# Mutations at the interface of a minibinder and a DUF2845 protein

The target was a DUF2845 domain-containing protein from Chitinivorax, or possibly one domain of it: MLFWFMTTASCLAADITDTAADFRAMRQRHGHFDGGPWQPALDQWQGKKHQAMQKLARHVWQQRLGTAQVRQLMGEPDELIRPDMPMYSAQIQHSNWQGQPAGELWLYNWRGKHDRLVLAMGQGRVVATGWQNAWE

The starting design was a minibinder of 66 residues: MLSETAKEAIKLLKKGDGYDKAYDLIYEESLTNAKIGEKLFSLYMKIIKGEKNALRELDKFVEEND

Co-folded model of the target and the binder:
């Protein structure tokens, strides 16, 4: 029983590692909404990038990952907003949250700066995830 | 009176093009006028989400602050 649980955990870790690598590679490319051509993997609703970001968001929140682990999986955020910065409250207000946001906001672009995943880093761990989405 | 930064952001929002640039201008506005910047961000979010009255609300905001 213990052997099987360890093997299963290793497979799940490898799956999220592959998803993270795919996301990090995809975020280096520019799709239709950030200066490049239309690319279904980057720009399509439920395309490869969108699905990778959804999987990563669930993982980092469910595991309450710390800042170092999030950086290893997802890279540096595209934008960081501290609680004392302008627009902090507005960014929270206009995001669709899972969990209770607190602490720094780490923004990861899906499609430019208007379709973004937001991670709330309360005391250095993911305490909430949210989405800012343009219409479909 | 609205700043030149705010006016440029509003122009882009009404045009429906350059949303990333509009966001940057709204953020810049918030650094010098947080109240205006926050209201413009709220309107920006309503516009990109396709809310039916968002452009009308933007026009009203401009009239109130002109």
């Amino acid at each position: 029983m213990l052997f099987w649980f360890m093997t299963t955990a290793s497979c799940l870790a490898a799956d999220i590692t592959d998803t993270a690598a795919d996301f990090r590679a995809m975020r280096q490319r520019h799709g239709h909404f950030d200066g490049g051509p239309w690319q279904p993997a980057l720009d399509q609703w439920q395309g490869k990038k969108h699905q990778a970001m959804q999987k990563l968001a669930r993982h980092v929140w469910q595991q309450r990952l710390g800042t170092a682990q999030v950086r290893q999986l997802m890279g540096e955020p595209d934008e960081l907003i501290r609680p004392d910065m302008p627009m902090y409250s507005a960014q929270i207000q206009h995001s669709n949250w899972q969990g209770q946001p607190a602490g720094e906001l780490w923004l990861y672009n899906w499609r430019g700066k208007h379709d973004r995943l937001v991670l709330a880093m309360g005391q250095g761990r993911v305490v909430a995830t949210g989405w800012q989405n343009a219409w479909e | 009176m609205l700043s030149e930064t705010a006016k440029e952001a509003i122009k882009l929002l009404k045009k429906g093009d350059g949303y990333d640039k509009a966001y940057d201008l709204i953020y810049e506005e918030s650094l010098t006028n947080a109240k205006i910047g926050e209201k413009l961000f709220s309107l920006y979010m309503k516009i990109i989400k396709g809310e039916k009255n968002a452009l009308r609300e933007l026009d009203k905001f401009v009239e109130e602050n002109d």

All structures and binding effects described here were computed, and none was measured in a laboratory.

The site on the target comprised a helical patch (Met87, Ala90, Gln91, His94), strand residues (Glu79, His114, Arg116, Gln132) and loop residues (Pro86, Gly112, Lys113). On the binder's second helix, Asp20 and Asp24 engaged target Lys113, while Tyr23 hydrogen-bonded to target Glu79, Gln91 and Arg116. On its third helix, Phe41, Ser42 and Met45 faced the helical patch. Each candidate was built from, and compared with, the best design so far, termed the reference. All mutations were in the binder, and residues numbered 79 or above belong to the target.

## The helical patch and the adjoining strands

The first candidate changed serine 42 to lysine and tyrosine 44 to leucine; predicted binding dropped. On the third helix, Ser42 had hydrogen-bonded to target His94, whereas lysine only rested against it. Leu44 gave up the tyrosine's faint contact with Lys113 and His114, and binder Met45 lost Gln132. The missing hydrogen bond was a plausible cause, and neither mutation was kept.

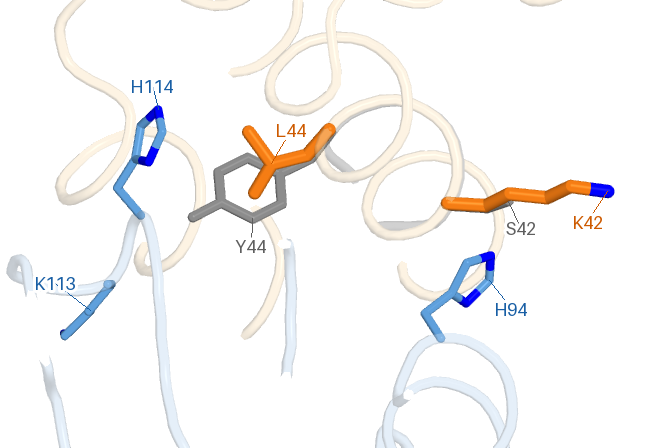
Serine 42 to lysine and tyrosine 44 to leucine, with old side chains in gray, new ones in orange, and target His94, Lys113 and His114 in blue. Each close-up shows one of several predicted models, with close polar atoms joined by dashes; a bond that most other predictions lack is treated as absent in the text.

The candidate changing aspartate 20 to methionine, tyrosine 23 to phenylalanine and methionine 45 to proline, set against the reference, was a far weaker predicted binder. It could not be placed reliably on the target and was discarded. The mutations removed the groups that had hydrogen-bonded to the Lys113 backbone and to Glu79, Gln91 and Arg116, and put a proline, which lacks a backbone amide hydrogen, within the third helix. Any of these might have been responsible.

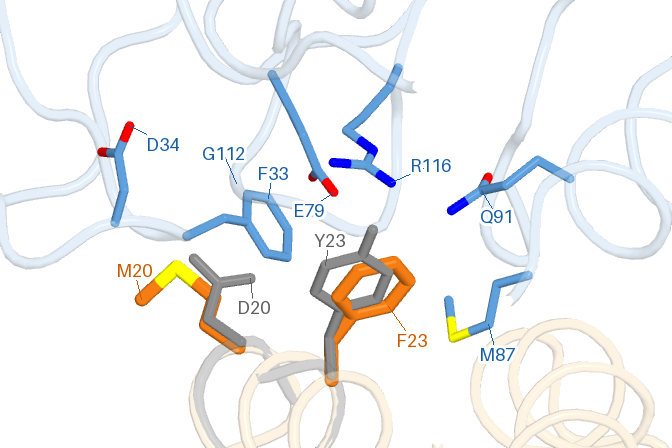
Tyrosine 23 to phenylalanine and aspartate 20 to methionine, overlaid on the earlier pose near target Glu79, Gln91, Gly112 and Arg116.

Once phenylalanine 41 to methionine, methionine 45 to phenylalanine and lysine 49 to alanine were in the sequence, predicted affinity was higher. The aromatic ring effectively moved one turn along the third helix. Met41 retained Met87 and Ala90 but released Gln91 and His94, while Phe45 added Ala90 and Gln91 to that position's contacts with His94 and Gln132. Binder Lys46 gained His94, binder Ser30 lost Met87, and position 49 stayed peripheral. The flat ring may have covered the patch better from position 45, and all three mutations entered the reference.

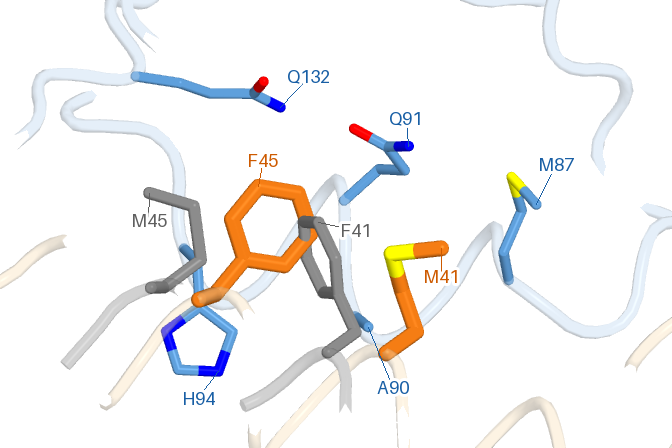
Phenylalanine 41 to methionine and methionine 45 to phenylalanine, with target Met87, Ala90, Gln91, His94 and Gln132.

The next candidate changed tyrosine 27 to arginine and methionine 41 to proline; modelled binding rose. On the second helix, Tyr27 had lain against Glu79 and Met87. Arginine kept Met87 and formed a salt bridge with Glu79, which may have outweighed its proximity to the positive Lys113. Pro41 held Met87 but lost Ala90. Elsewhere in the binder, Tyr23 gained Met87 but lost its bond to Gln91, and Leu31 took over from Ala34 against Pro86. Both mutations were carried forward.

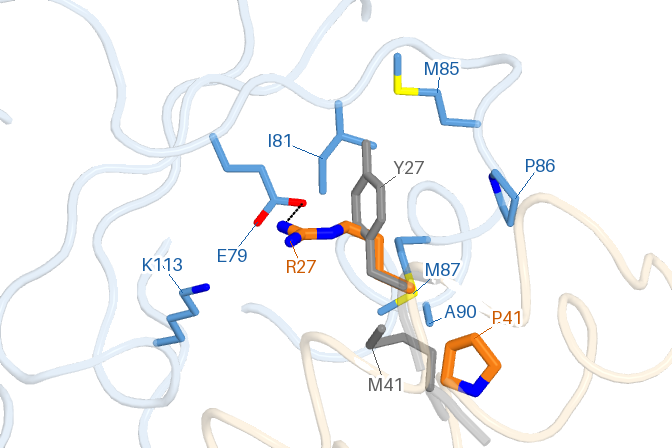
Tyrosine 27 to arginine and methionine 41 to proline, with target Glu79, Met87, Ala90 and Lys113.

## Around target Lys113 and His114

Compared with this reference, the candidate changing tyrosine 23 to phenylalanine and tyrosine 44 to glutamate was a much weaker predicted binder. No dependable model of the complex emerged, and it was set aside. Phenylalanine lacked the hydroxyl with which Tyr23 had bonded to Glu79, whereas Tyr44 had only grazed Lys113 and His114. The hydroxyl therefore seemed the larger loss, although the new charge could also have contributed.

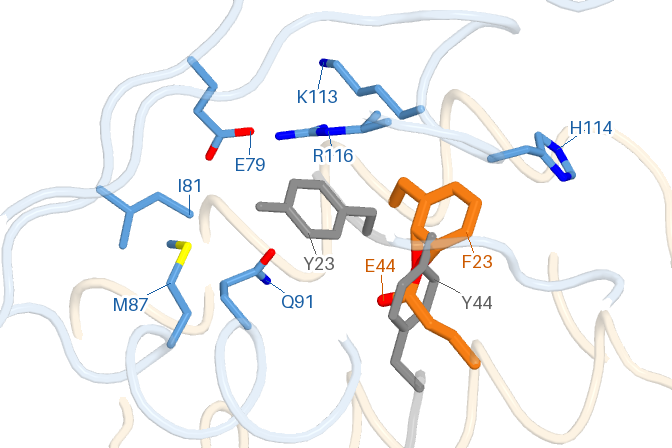
Tyrosine 23 to phenylalanine and tyrosine 44 to glutamate, with target Glu79, Met87, Lys113 and His114.

With aspartate 20 to glutamate, tyrosine 44 to isoleucine and alanine 49 to serine in place, computed affinity was far lower. The longer Glu20 kept the hydrogen bond to the Lys113 backbone and added a salt bridge to that lysine, but packed against His114 instead of bonding to it. Ile44 made no lasting contact, Ser49 remained marginal, and binder Asp24 and Ile48 lost packing against Lys113 and His114, respectively. These shifts did not readily explain so large a decline. The reference stood.

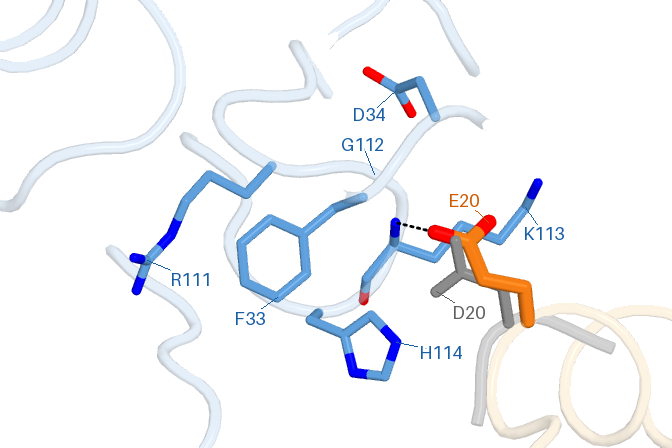
Aspartate 20 to glutamate, with target Gly112, Lys113 and His114.

Tyrosine 19 to phenylalanine, aspartate 24 to glutamate and tyrosine 44 to histidine were tried together; predicted binding dropped sharply. Both tyrosines had brushed His114, and neither replacement held a stable contact. Glu24 preserved the salt bridge from the second helix to Lys113, while binder Ile48 lost Ala134. Again the contacts left the size of the effect unexplained, and nothing was retained.

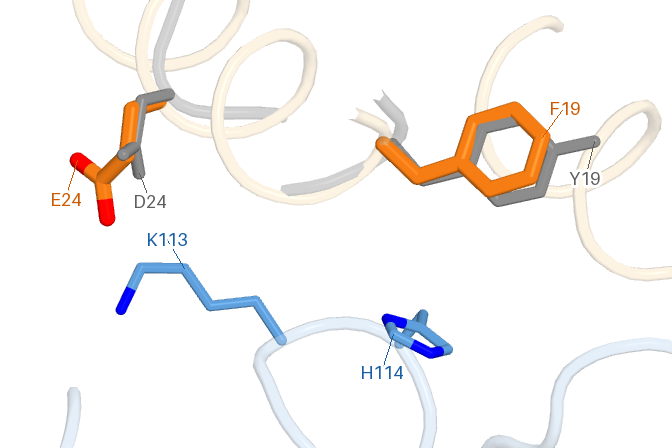
Aspartate 24 to glutamate and tyrosine 19 to phenylalanine, with target Lys113 and His114.

The candidate changing serine 42 to asparagine and tyrosine 44 to leucine, set against the reference, was a stronger predicted binder. Asn42 maintained the hydrogen bond to His94, and Leu44 lightly touched Met87 instead of Lys113 and His114. Binder Arg27 no longer lay close to Lys113, though that had also been true of weaker candidates. Because Leu44 had earlier accompanied Lys42 in a loss, a short hydrogen-bonding side chain at 42 may have mattered, but the backgrounds differed. Both mutations joined the reference.

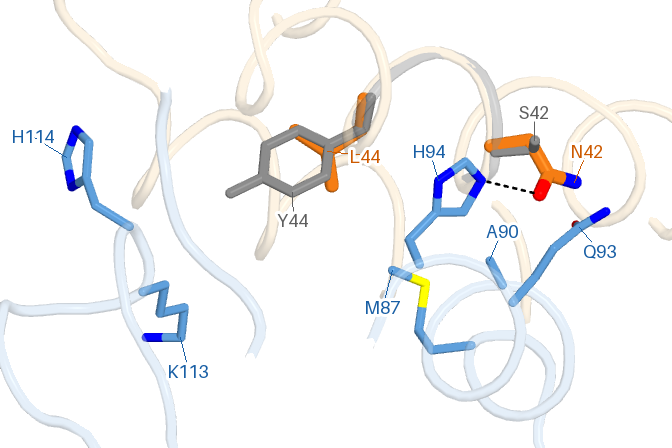
Serine 42 to asparagine and tyrosine 44 to leucine, with target Met87, His94, Lys113 and His114.

Once tyrosine 19 to glutamine, aspartate 20 to tyrosine and arginine 27 to aspartate were introduced, expected affinity was much lower. The binding geometry became uncertain, and the candidate was dropped. Its second helix lacked both the ring that now lay against His114 and the small acid that fitted Gly112 and Lys113. Asp27 would also have faced Glu79 with a like charge in place of a salt bridge.

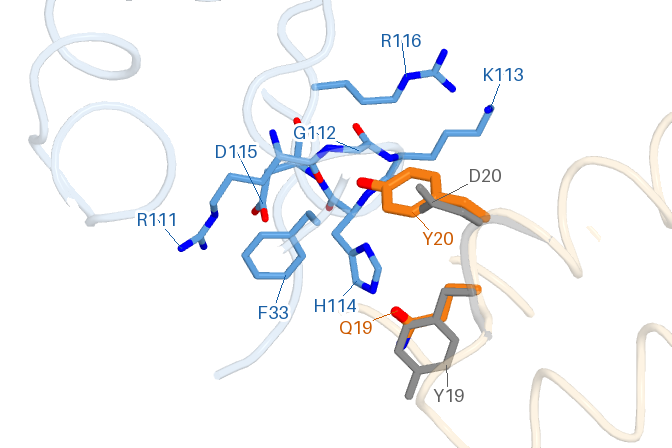
Aspartate 20 to tyrosine and tyrosine 19 to glutamine, overlaid on the earlier pose near target Gly112, Lys113 and His114.

Another candidate changed aspartate 20 to glutamate, asparagine 42 to glutamine and isoleucine 48 to leucine; modelled binding fell. Glu20 added a salt bridge to Lys113 and a hydrogen bond to His114, and Leu48, late in the third helix, added packing against His114 and Gln132. The longer Gln42, however, left His94 for Ala90 and a bond to Gln93. Losing His94, or the cost of ordering more flexible side chains, may have offset the added contacts. The reference was unchanged.

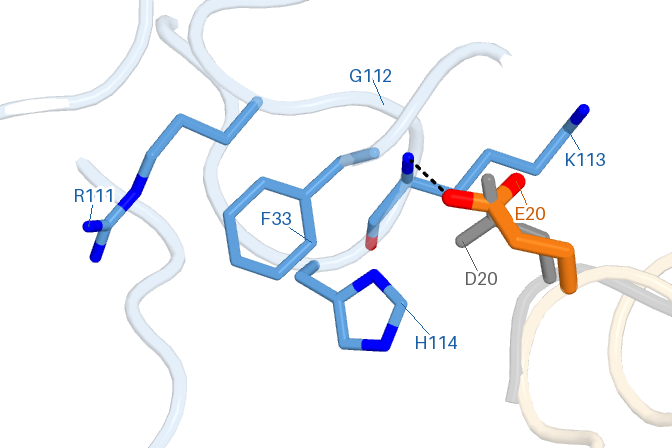
Aspartate 20 to glutamate, with target Phe33, Gly112, Lys113 and His114.

## The surface from target Met87 to Gln132

The candidate changing phenylalanine 45 to methionine and glutamate 51 to aspartate was predicted to bind far more weakly than the reference. Phe45 had spanned Met87, Ala90, Gln91, His94 and Gln132, whereas methionine reached only His94 and Gln132. Binder Ile48 gained His114 but lost Ala134 and its backbone hydrogen bond with Trp135, while binder Tyr23 regained Gln91. Since loop position 51 had no persistent contact in either form, loss of the ring was the likelier cause. Neither mutation was kept.

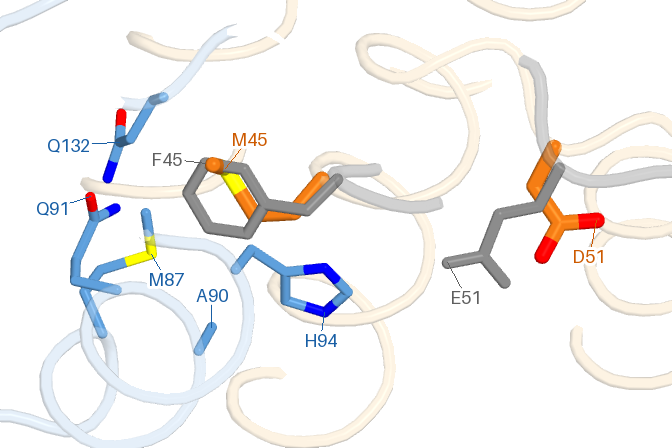
Phenylalanine 45 to methionine and glutamate 51 to aspartate, with target Met87, Ala90, Gln91, His94 and Gln132.

With leucine 44 to glutamine and phenylalanine 45 to tryptophan in the sequence, predicted affinity was lower. Gln44 gained a hydrogen bond to His114. Trp45 retained His94 and Gln132 but exchanged Met87, Ala90 and Gln91 for His114 and Ala134. On the binder's second helix, Ser30 and Leu31 lost Pro86, and Tyr19 moved from His114 to Trp135. The larger ring may have shifted the binder away from the helical patch, and the candidate was not adopted.

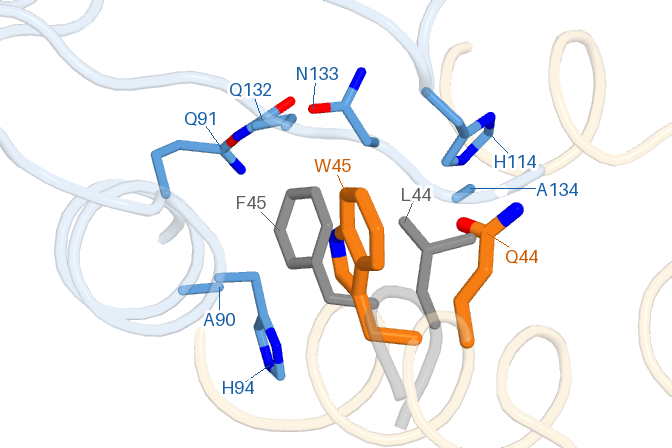
Phenylalanine 45 to tryptophan and leucine 44 to glutamine, with target Ala90, Gln91, His94, His114, Gln132 and Ala134.

Serine 30 to leucine and phenylalanine 45 to isoleucine were tried next; computed binding dropped steeply. Without a trustworthy bound structure, only the old contacts offered clues. The smaller, branched isoleucine probably could not cover the surface under Phe45, and leucine may have crowded Pro86, where Ser30 of the second helix had sat. The reference was retained.

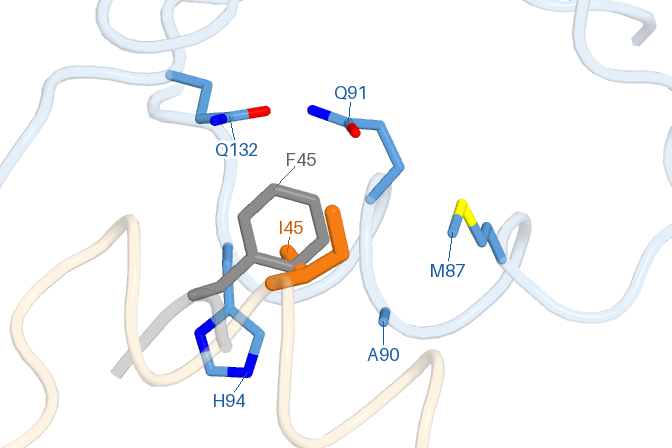
Phenylalanine 45 to isoleucine, with target Met87, Ala90, Gln91, His94 and Gln132.

## Charged residues and the edges of the site

The candidate changing aspartate 20 to glutamate and isoleucine 26 to lysine, set against the reference, was a far weaker predicted binder. Its position on the target was unresolved, and it was rejected. Ile26 had only skimmed Met87, so a charge there may have disturbed the packing of the second helix itself. Lengthening Asp20, beside Gly112 and Lys113, had again accompanied a loss, though never as a lone mutation.

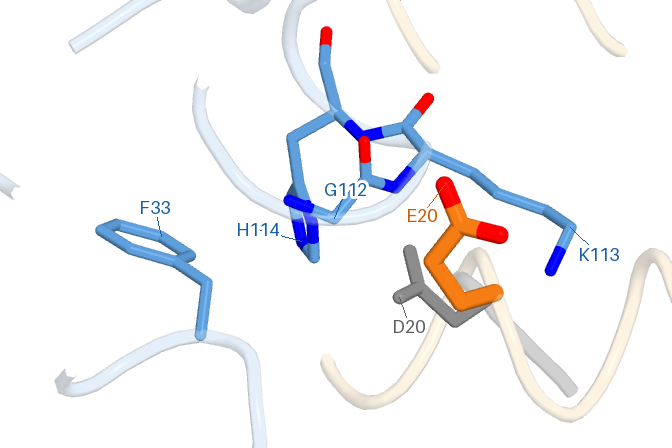
Aspartate 20 to glutamate, overlaid on the earlier pose near target Gly112, Lys113 and His114.

Once tyrosine 23 to phenylalanine and phenylalanine 45 to tryptophan were present, modelled affinity was far lower. No reliable complex was obtained, and neither mutation was carried forward. Trp45 had still allowed a defined complex when paired with Gln44, so suspicion fell on the missing Tyr23 hydroxyl, which in the reference bonded to Glu79 and Arg116.

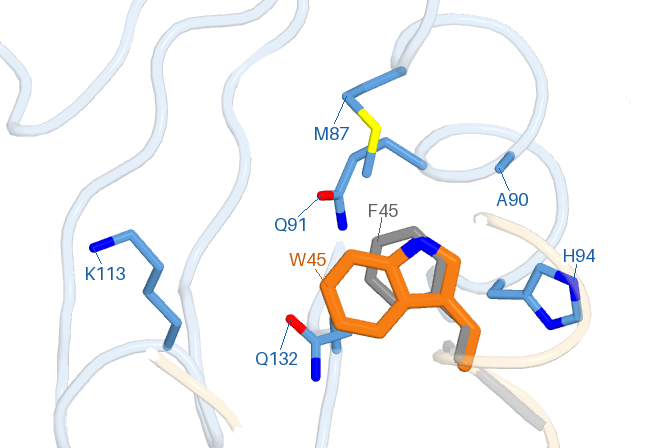
Phenylalanine 45 to tryptophan, overlaid on the earlier pose near target Met87, Ala90, Gln91, His94 and Gln132.

A further candidate changed arginine 27 to isoleucine and isoleucine 48 to threonine; predicted binding fell greatly. Ile27 still lay against Met87 but could not form the salt bridge with Glu79. The smaller, polar Thr48 preserved the backbone bond with Trp135 but lost Ala134, and binder Asp20 lost Gly112. Both the missing charge pair and the reduced nonpolar packing probably contributed, and the reference stood.

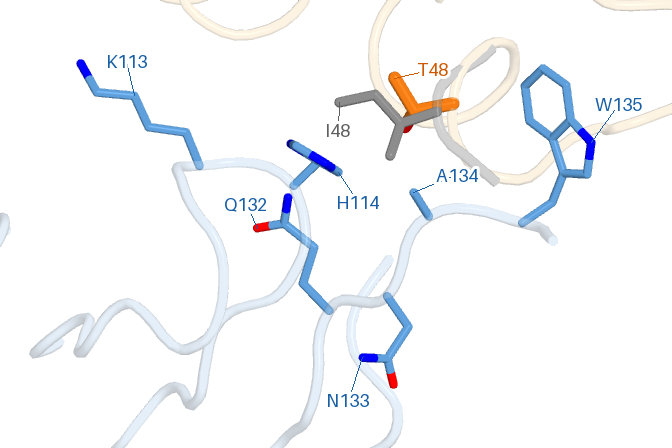
Isoleucine 48 to threonine, with target His114, Gln132, Ala134 and Trp135.

## The interface as a whole

The best design was the eighth candidate, predicted to bind far better than the start. Its net mutations were tyrosine 27 to arginine, phenylalanine 41 to proline, serine 42 to asparagine, tyrosine 44 to leucine, methionine 45 to phenylalanine and lysine 49 to alanine.

Its sequence was: MLSETAKEAIKLLKKGDGYDKAYDLIREESLTNAKIGEKLPNLLFKIIAGEKNALRELDKFVEEND

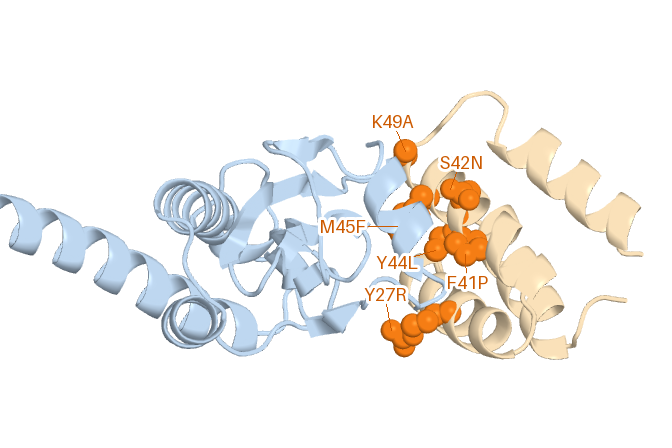
The final complex, with the target in pale blue, the binder in pale orange and side chains that differ from the start as orange spheres.

Because mutations always came in groups, preferences at single positions remained inferences. On the binder's second helix, the predictions favored polar complementarity: short acids at 20 and 24 against target Lys113, a tyrosine at 23 bonding to Glu79 and Arg116, and an arginine at 27 pairing with Glu79 while covering Met87. On the third helix, they favored a phenylalanine at 45 spanning the helical patch and Gln132, a short hydrogen-bonding residue at 42 for His94, and a nonpolar isoleucine at 48 against Ala134. Proline at 41 and leucine at 44 were accommodated beside Met87.

The predictions argued against removing the hydroxyl at binder position 23, lengthening or replacing the acid at 20, giving up the positive charge at 27, placing long side chains at 42, and exchanging the phenylalanine at 45 for an aliphatic residue or a bulkier ring. Added contacts did not ensure better predicted binding when these features were disturbed.